The surface of nuclear receptor 2C2-associated protein covered by this antibody Fv is made mostly of loops, which display phenylalanines among glycines and charged residues.

Target sequence: MAASVLCKDTITRVSSVLNRDVKQFGKQFLFDGREETCWNSDQGSSQWILVEFPKTVLVSQIHIQFQGGFSCSTCTLEGCQNDEEFVKVADIYPEDSNTLQRFSFSQHSVTKLKISFHKSTDFFGRIIVYHLDLLG

Starting design: VH: EVQLVQSGAEVKKPGSSVKVSCKASGGSLRDYVFSWVRQAPGQGLEWMGGIIPAFDIINYAQKFQGRVTITADESTSTAYMELSSLRSEDTAVYYCARRSPLPGDKSFSWGQGTLVTVSS VL: NFMLTQPHSVSESPGKTVTISCTRSSGSISDLFVYWYQQRPGSAPTTVIYRDNNRPSGVPDRFSGSIDSSSNSASLTISGLKTEDEADYYCQSGLSSEGTLVFGGGTKLTVL

Computed backbone of the complex, before any changes:
């Protein structure tokens, strides 16, 4: 049974936040376990989440919950160790729904993982995520 | 099934304002994206703006910025578009359209349209 | 900022197949989903294709959508044409640099 690799020292960066309002829509809402809070990106065609781990983790699964209408056709996962170049970890293909979705992929050792959202289902390229977990 | 019913046709003088309503039957506005699109006689479709009521996100086309106000009232399931400083060029049919966030057979529903005629 | 270019009109006989193109002027057609709307005379538009190639319920399977990255275009194909298909057809894609939704200019389909 895979377990979360996130911890309190995990650093997260996001591509954008709606109106730069980090207090309402910031990255902290990806991990707070509350159903009513979310990361809300700004408009644009290039949206991503970058997760940095304090030490090497083995990642093999992603759990993600979108707001339907603000998801994507393809999420590309890329990872690296330390400051080495990113390599492809997986492509995942979410459904455009509000449900928590789980995707498994080949295990990778990473210190950083980048999740890129391609072809948003929102007209303006926005992405809204209520919950994100990475497991290994 | 969701239907969008718009307010009736209006005749307006230049310089005045018009406010068009769009009532959604069934479902909550909270999870919906509304757009307003107009069509002048013999012309194509032109997007004016939209609203996502759940997040209080409002976008206006640059052409209409400063003249258009888009609002929504969740308690009545109604979206509104107000266009001010009307000109004869604003004579058009005004449509609301709603995009459901749910996967399925209905990605967009359109209202029946509201004819606004601007003449002196 | 980009435009979506459609032919002004197309015509074809009942039973035949027509393809309506929608070419994006800059950036990639694949950046965001393409939608297609049918508008019969005197009526509001209705969706015939959403998210590139999906049909809403009630739209016959003779309507199909496709994306061609090499020509930077989307296409609506209608096979087995019927006289009821006579309408204006609009493609639509998302975000211009000025924050607007982009519609194509529309194509009048005549079924002779």
């Amino acid at each position: 049974m895979a377990a979360s690799v996130l911890c309190k020292d995990t650093i997260t960066r996001v591509s954008s936040v709606l109106n730069r309002d980090v207090k309402q829509f910031g990255k902290q809402f990806l991990f707070d376990g509350r159903e009513e809070t979310c990361w809300n990106s700004d408009q644009g065609s290039s949206q991503w989440i970058l997760v940095e781990f304090p030490k090497t983790v083995l990642v093999s699964q992603i759990h993600i919950q979108f707001q339907g209408g603000f998801s994507c056709s393809t999420c590309t996962l890329e990872g690296c160790q330390n400051d080495e170049e990113f390599v492809k970890v997986a492509d995942i293909y979410p459904e455009d729904s509000n449900t928590l979705q789980r995707f498994s992929f080949s295990q990778h050792s990473v210190t950083k993982l980048k999740i890129s959202f391609h072809k948003s289902t929102d007209f303006f390229g926005r992405i809204i995520v209520y919950h994100l977990d990475l497991l290994g | 099934e969701v239907q969008l019913v718009q307010s009736g046709a209006e005749v307006k003088k230049p310089g005045s304002s018009v406010k068009v309503s769009c009532k959604a039957s069934g479902g909550s506005l909270r999870d919906y994206v509304f757009s307003w699109v107009r069509q002048a006689p013999g012309q194509g479709l032109e997007w004016m703006g939209g609203i996502i009521p759940a997040f209080d996100i409002i976008n206006y086309a640059q052409k209409f910025q400063g003249r258009v106000t888009i609002t929504a009232d969740e308690s009545t399931s109604t979206a509104y578009m107000e266009l001010s400083s009307l000109r004869s060029e604003d004579t058009a049919v005004y449509y609301c359209a709603r995009r459901s966030p749910l996967p399925g057979d209905k990605s967009f529903s359109w209202g029946q349209g509201t004819l606004v005629t601007v003449s002196s | 900022n980009f435009m979506l270019t459609q032919p002004h009109s197309v015509s074809e006989s009942p039973g035949k197949t027509v393809t309506i193109s929608c070419t994006r002027s800059s950036g990639s057609i694949s950046d965001l989903f393409v939608y297609w709307y049918q508008q019969r005379p005197g009526s509001a538009p209705t969706t015939v294709i959403y998210r590139d190639n999906n049909r809403p319920s009630g739209v016959p399977d003779r309507f199909s959508g496709s994306i061609d990255s090499s020509s930077n275009s989307a296409s609506l194909t209608i096979s087995g044409l019927k006289t009821e298909d006579e309408a204006d057809y609009y493609c639509q894609s998302g975000l211009s640099s000025e924050g607007t939704l982009v519609f194509g200019g529309g194509t009048k389909l005549t079924v002779l």

Nothing here is measured at the bench: structures and outcomes alike are computed predictions. Antibody residues are marked HC (heavy chain) or LC (light chain) and numbered sequentially along each chain, while unmarked residues belong to the target. Each variant is built on and compared with the reference, the best design so far.

## Variant 1: LC G94I

Problem: What does LC G94I, in CDR-L3, do to the starting design?

Solution: The predicted effect is strongly negative. LC G94 only grazes F123, and with isoleucine the complex cannot be modelled reliably. There may be no room for a bulky side chain here.

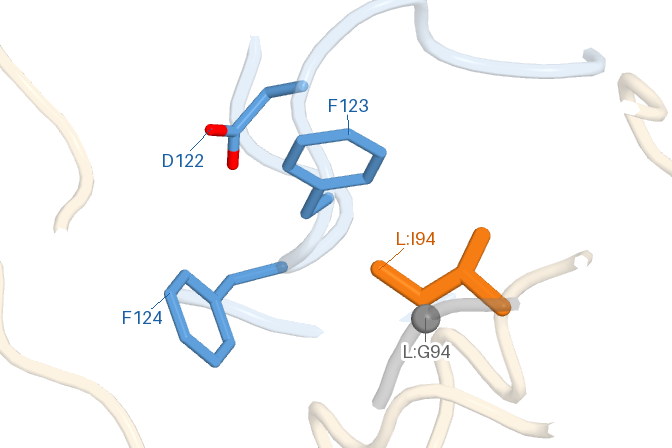
LC G94I, with the old residue in gray, the new in orange, and target D122, F123 and F124 in blue. Dashes in these pictures mark polar contacts in a single prediction; the discussion ignores those that don't recur across predictions.

## Variant 2: LC S30N/G94M

Problem: How does LC S30N/G94M, spanning CDR-L1 and CDR-L3, fare?

Solution: It has a large negative predicted effect. Originally LC S30 brushes K119 and LC G94 brushes F123; the variant has no dependable pose. Crowding at LC position 94 would fit both isoleucine and methionine, though LC S30N may contribute.

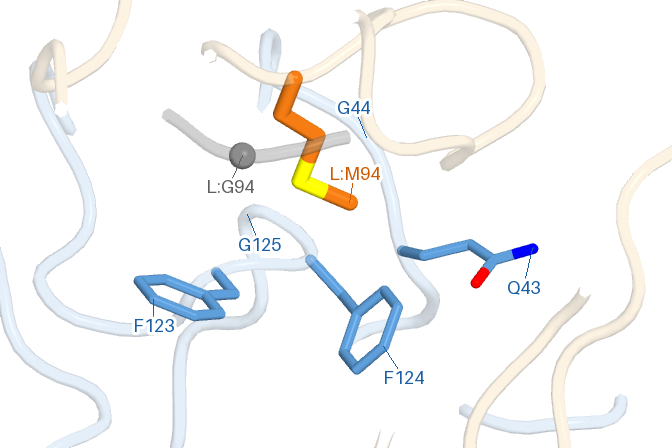
LC G94M with target Q43, G44, F123, F124 and G125.

## Variant 3: LC Y35F

Problem: What happens when LC Y35F removes a hydroxyl from CDR-L1?

Solution: The predicted effect is negative. The tyrosine rests against F123, and although phenylalanine keeps the ring, the antibody's placement becomes uncertain. The contacts do not explain why the hydroxyl matters.

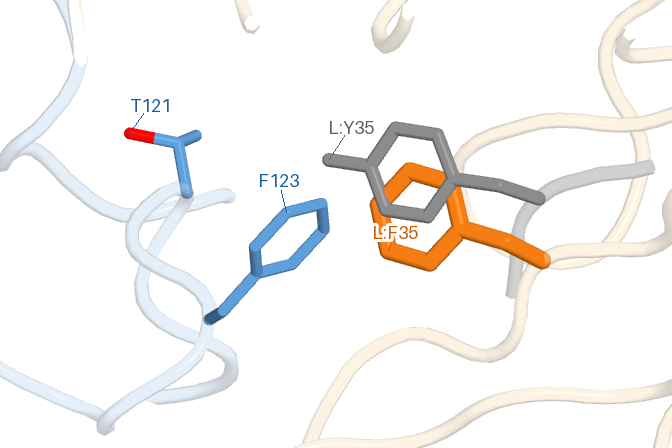
LC Y35F beside target T121 and F123.

## Variant 4: HC P101T

Problem: How does CDR-H3 respond to HC P101T?

Solution: The predicted effect is strongly positive, and this variant becomes the reference. Proline packs against G68, whereas threonine lightly touches Q67 through F70 and N98. Salt bridges appear from HC R99 to D122 and from HC K106 to D96, and HC F55 reaches C38, though HC R99 loses its hydrogen bond to the T121 backbone. Removing the rigid proline may let the loop position its charges better.

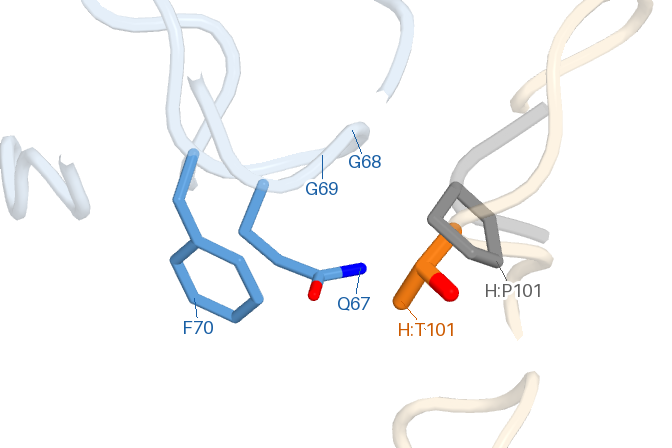
HC P101T with target Q67, G68, G69 and F70.

## Variant 5: HC R99N

Problem: What follows from HC R99N, also in CDR-H3?

Solution: A strongly negative effect is predicted. Asparagine keeps arginine's contact with F123 but, being short and neutral, cannot form the salt bridge to D122, a likely cause. Nearby packing shifts too: HC V33 moves from F70 to F124, and HC F55 leaves C38 and I128 for F70.

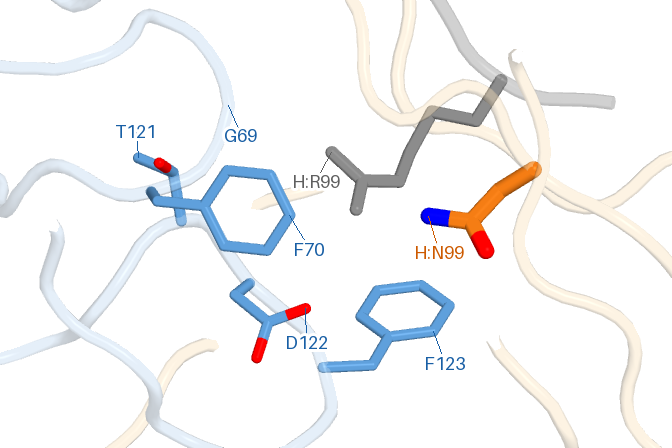
HC R99N among target G69, F70, T121, D122 and F123.

## Variant 6: HC A54L/F108I

Problem: What comes of changing CDR-H2 and CDR-H3 together with HC A54L/F108I?

Solution: The predicted effect is positive, and both substitutions carry forward. Leucine reaches Q67 where alanine has no consistent contact, and isoleucine takes over phenylalanine's packing against F123. The LC L32 backbone gains a hydrogen bond to K119, while HC P103 leaves S97. Neither substitution can be credited alone.

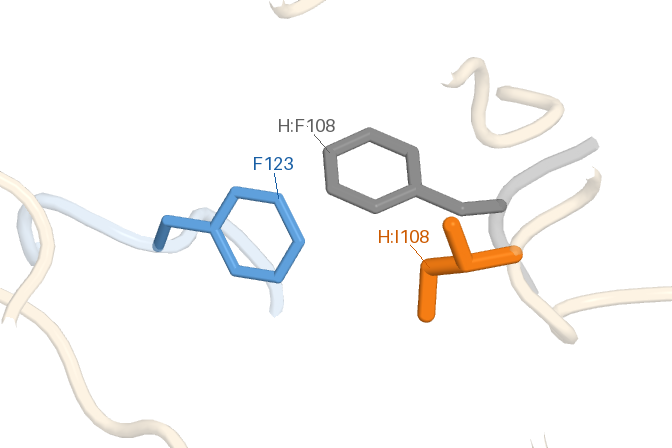
HC F108I next to target F123.

## Variant 7: HC K106N and LC R51S

Problem: What if HC K106N in CDR-H3 accompanies LC R51S in CDR-L2?

Solution: Together they have a negative predicted effect. Both original residues form salt bridges with D96, and LC R51 also lies against T121. Asparagine offers D96 only a hydrogen bond, and serine makes no lasting contact, suggesting that this aspartate prefers positively charged partners.

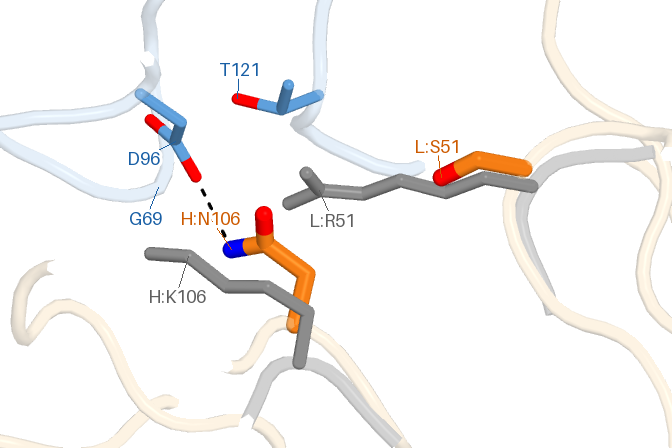
HC K106N and LC R51S with target G69, D96 and T121.

## Variant 8: HC L54Y/K106I

Problem: How does HC L54Y/K106I, in CDR-H2 and CDR-H3, compare with the reference?

Solution: Its predicted effect is negative, and large. Tyrosine trades leucine's Q67 packing for a glancing contact with Y130. Isoleucine hardly meets D96, giving up lysine's salt bridge and hydrogen bond there. The lost charge is a plausible cause, but the substitutions are not separated.

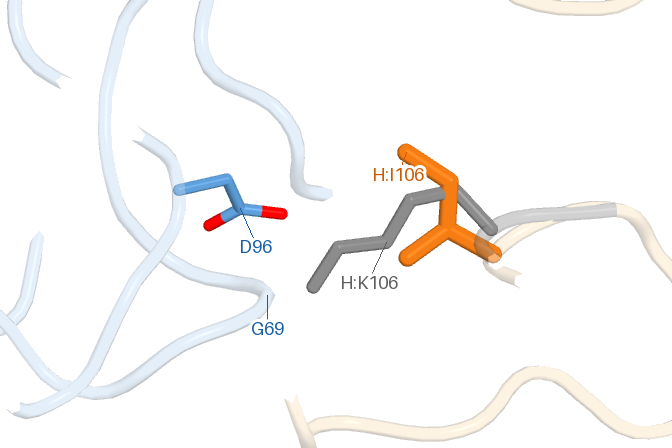
HC K106I near target G69 and D96.

## Variant 9: LC S30G

Problem: What does trimming CDR-L1 with LC S30G do?

Solution: The predicted effect is neutral, so the reference stands. The hydrogen bond from serine's backbone to K119 fades to a faint contact, while LC L32 picks up S45. That bond seems dispensable, or its loss is offset.

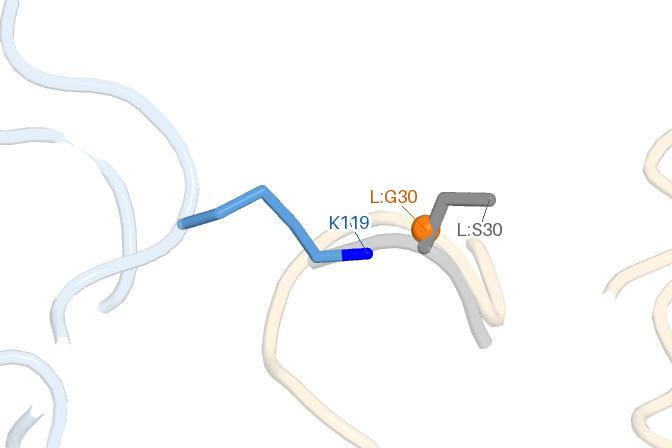
LC S30G beside target K119.

## Variant 10: HC T101L

Problem: Where does HC T101L, in CDR-H3, leave the design?

Solution: Essentially no change is predicted, and threonine stays. Threonine lies against G68 and G69, leucine against G68 and F70. That such different side chains perform alike suggests the earlier gain comes from removing proline.

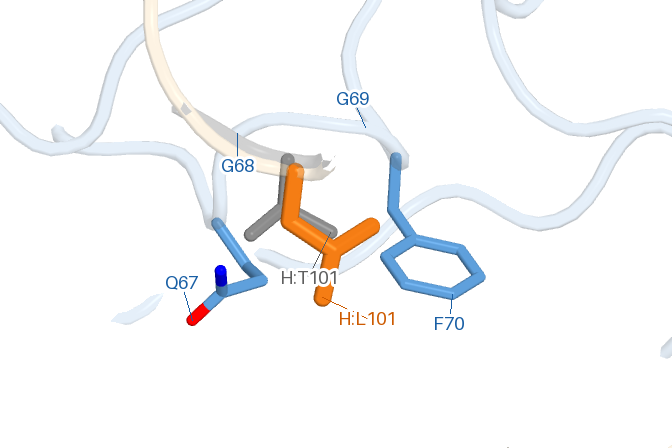
HC T101L alongside target Q67, G68, G69 and F70.

## Variant 11: LC F33Y

Problem: What happens when LC F33Y adds a hydroxyl to CDR-L1?

Solution: The predicted effect is negligible, and phenylalanine remains. Either ring covers K119, S120 and T121, so the hydroxyl appears to add little.

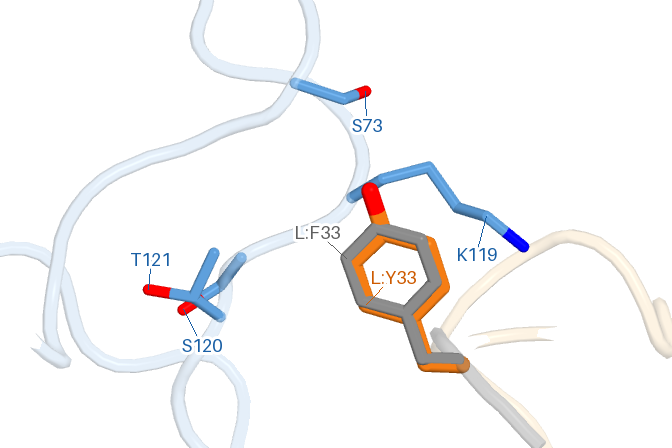
LC F33Y with target S73, K119, S120 and T121.

## Variant 12: HC L54F

Problem: How does the aromatic substitution HC L54F fare in CDR-H2?

Solution: The prediction is neutral, leaving leucine in place. Phenylalanine keeps the Q67 contact and adds F70, while HC T101 loses G69. Since a ring is tolerated here, bulk alone probably does not explain variant 8.

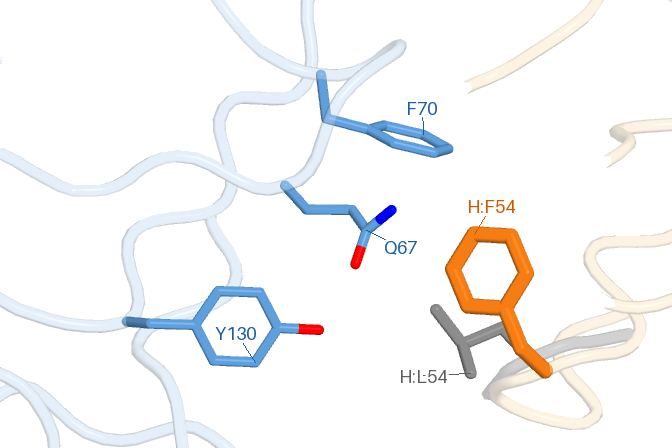
HC L54F near target Q67, F70 and Y130.

## Variant 13: HC R99S

Problem: What is the effect of HC R99S in CDR-H3?

Solution: It is predicted to be strongly negative. Serine still meets F123 but lacks arginine's salt bridge to D122 and hydrogen bond to the G69 backbone. The LC S30 and LC L32 backbones also let go of K119. As with asparagine, a small polar residue seems unable to replace a long, charged one.

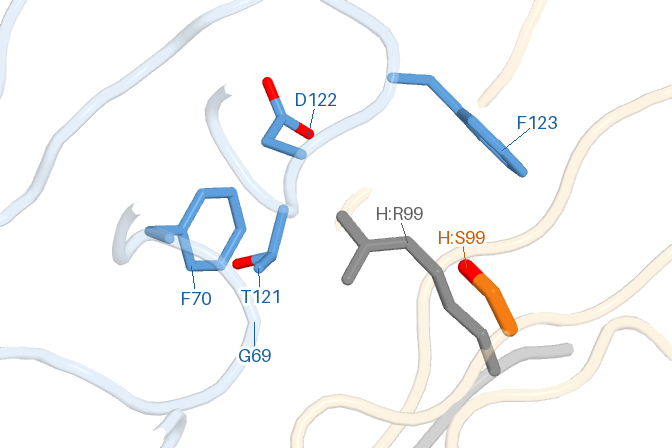
HC R99S with target G69, F70, T121, D122 and F123.

## Variant 14: LC L95D

Problem: What does LC L95D do by placing a charge in CDR-L3?

Solution: A positive predicted effect makes this the new reference. Leucine packs against Q43 and G44, whereas aspartate only skims F124. Elsewhere, LC S96 gains a hydrogen bond to the S45 backbone, LC L32 swaps its K119 bond for packing on F124, and HC R99 regains its bond to the T121 backbone. The benefit may therefore be indirect, arising as the loops resettle.

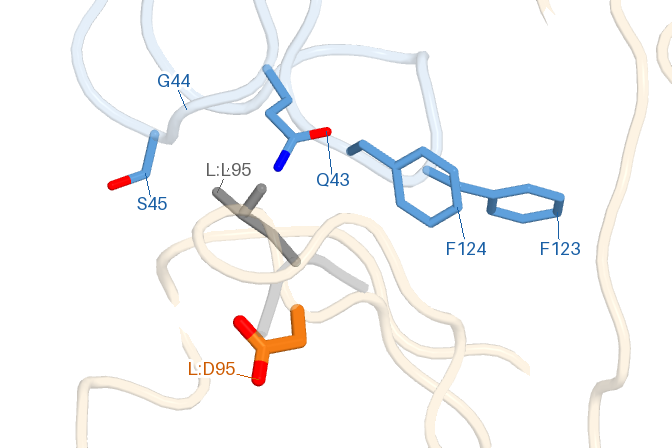
LC L95D among target Q43, G44, S45, F123 and F124.

## Variant 15: HC S35T

Problem: How does the extra methyl group of HC S35T play out in CDR-H1?

Solution: Its predicted effect is neutral, and serine is kept. Serine's marginal contact with F123 disappears with threonine, which suggests it contributes little.

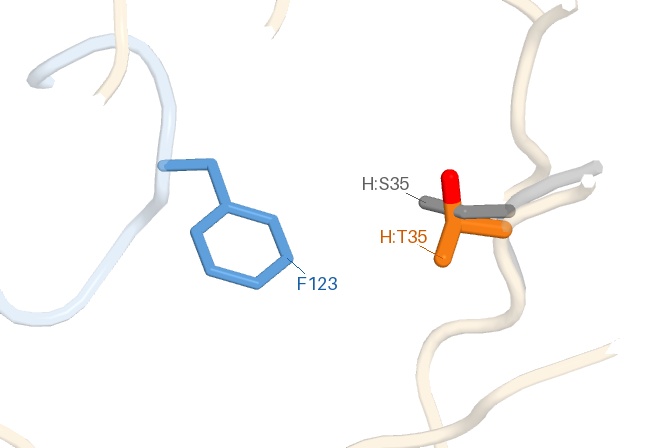
HC S35T with target F123.

## Variant 16: HC F55G/R99K

Problem: What results from HC F55G/R99K, across CDR-H2 and CDR-H3?

Solution: The pair has a negative predicted effect. Glycine gives up phenylalanine's packing against C38 and I128. Lysine keeps arginine's charge and its T121 and F123 contacts, but loses the bonds to G69 and D122. Arginine's branched tip may serve more partners at once, although either substitution could be responsible.

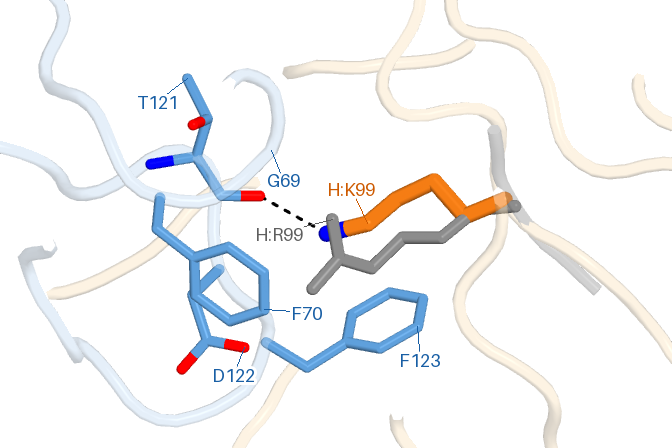
HC R99K beside target G69, F70, T121, D122 and F123.

## Variant 17: LC T100M/L101I

Problem: How does CDR-L3 take the adjacent substitutions LC T100M/L101I?

Solution: No appreciable effect is predicted, and neither is adopted. Methionine grazes F124 as threonine does, and isoleucine, similar to leucine in size and hydrophobicity, preserves the packing against F123 and F124.

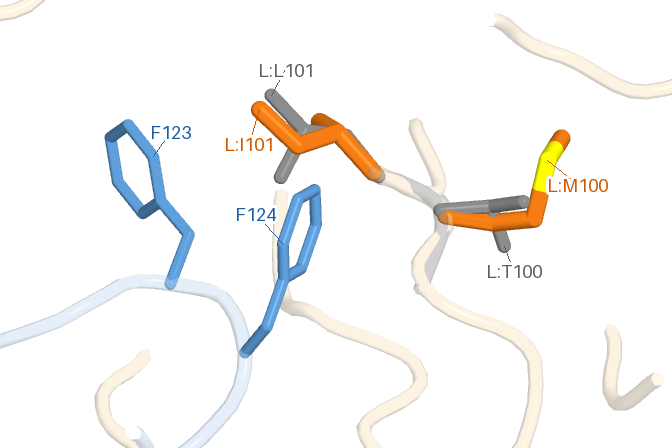
LC T100M/L101I with target F123 and F124.

## The resulting design

The top-ranked design is variant 14, carrying HC A54L/P101T/F108I and LC L95D. Relative to the start, the predicted effect is strongly positive, and the interface is modelled with confidence.

Final design: VH: EVQLVQSGAEVKKPGSSVKVSCKASGGSLRDYVFSWVRQAPGQGLEWMGGIIPLFDIINYAQKFQGRVTITADESTSTAYMELSSLRSEDTAVYYCARRSTLPGDKSISWGQGTLVTVSS VL: NFMLTQPHSVSESPGKTVTISCTRSSGSISDLFVYWYQQRPGSAPTTVIYRDNNRPSGVPDRFSGSIDSSSNSASLTISGLKTEDEADYYCQSGDSSEGTLVFGGGTKLTVL

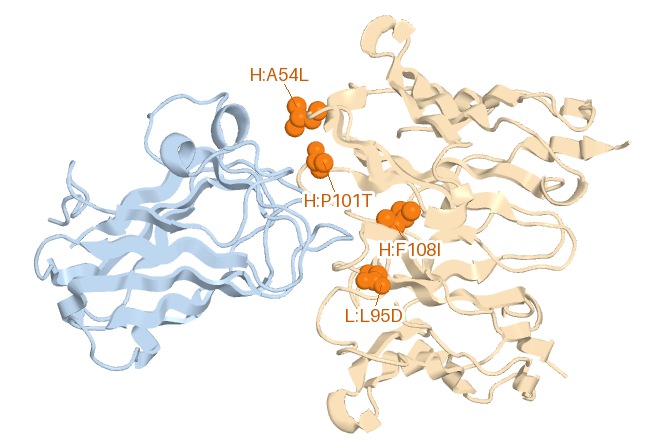
The whole final complex, with the target in pale blue, the antibody in pale orange and side chains that differ from the start as orange spheres.

## What this target wants

The predictions favor hydrophobic cover for the target's phenylalanines: HC I108, LC Y35 and LC L101 around F123, HC W47 and LC L32 against F124, and HC V33 and HC I52 against F70. They also favor complementary charges. The clearest case is arginine at HC position 99, facing D122, with less direct support for HC K106 and LC R51 at D96.

In the surrounding loops, threonine or leucine is preferred to proline at HC position 101, and aspartate to leucine at LC position 95. HC position 54 accepts leucine or phenylalanine, and LC position 33 phenylalanine or tyrosine.

The predictions argue against adding bulk at LC G94, removing the LC Y35 hydroxyl, or replacing HC R99 with a short, neutral residue. Paired substitutions also suggest caution about losing the HC F55 ring or the positive charges around D96.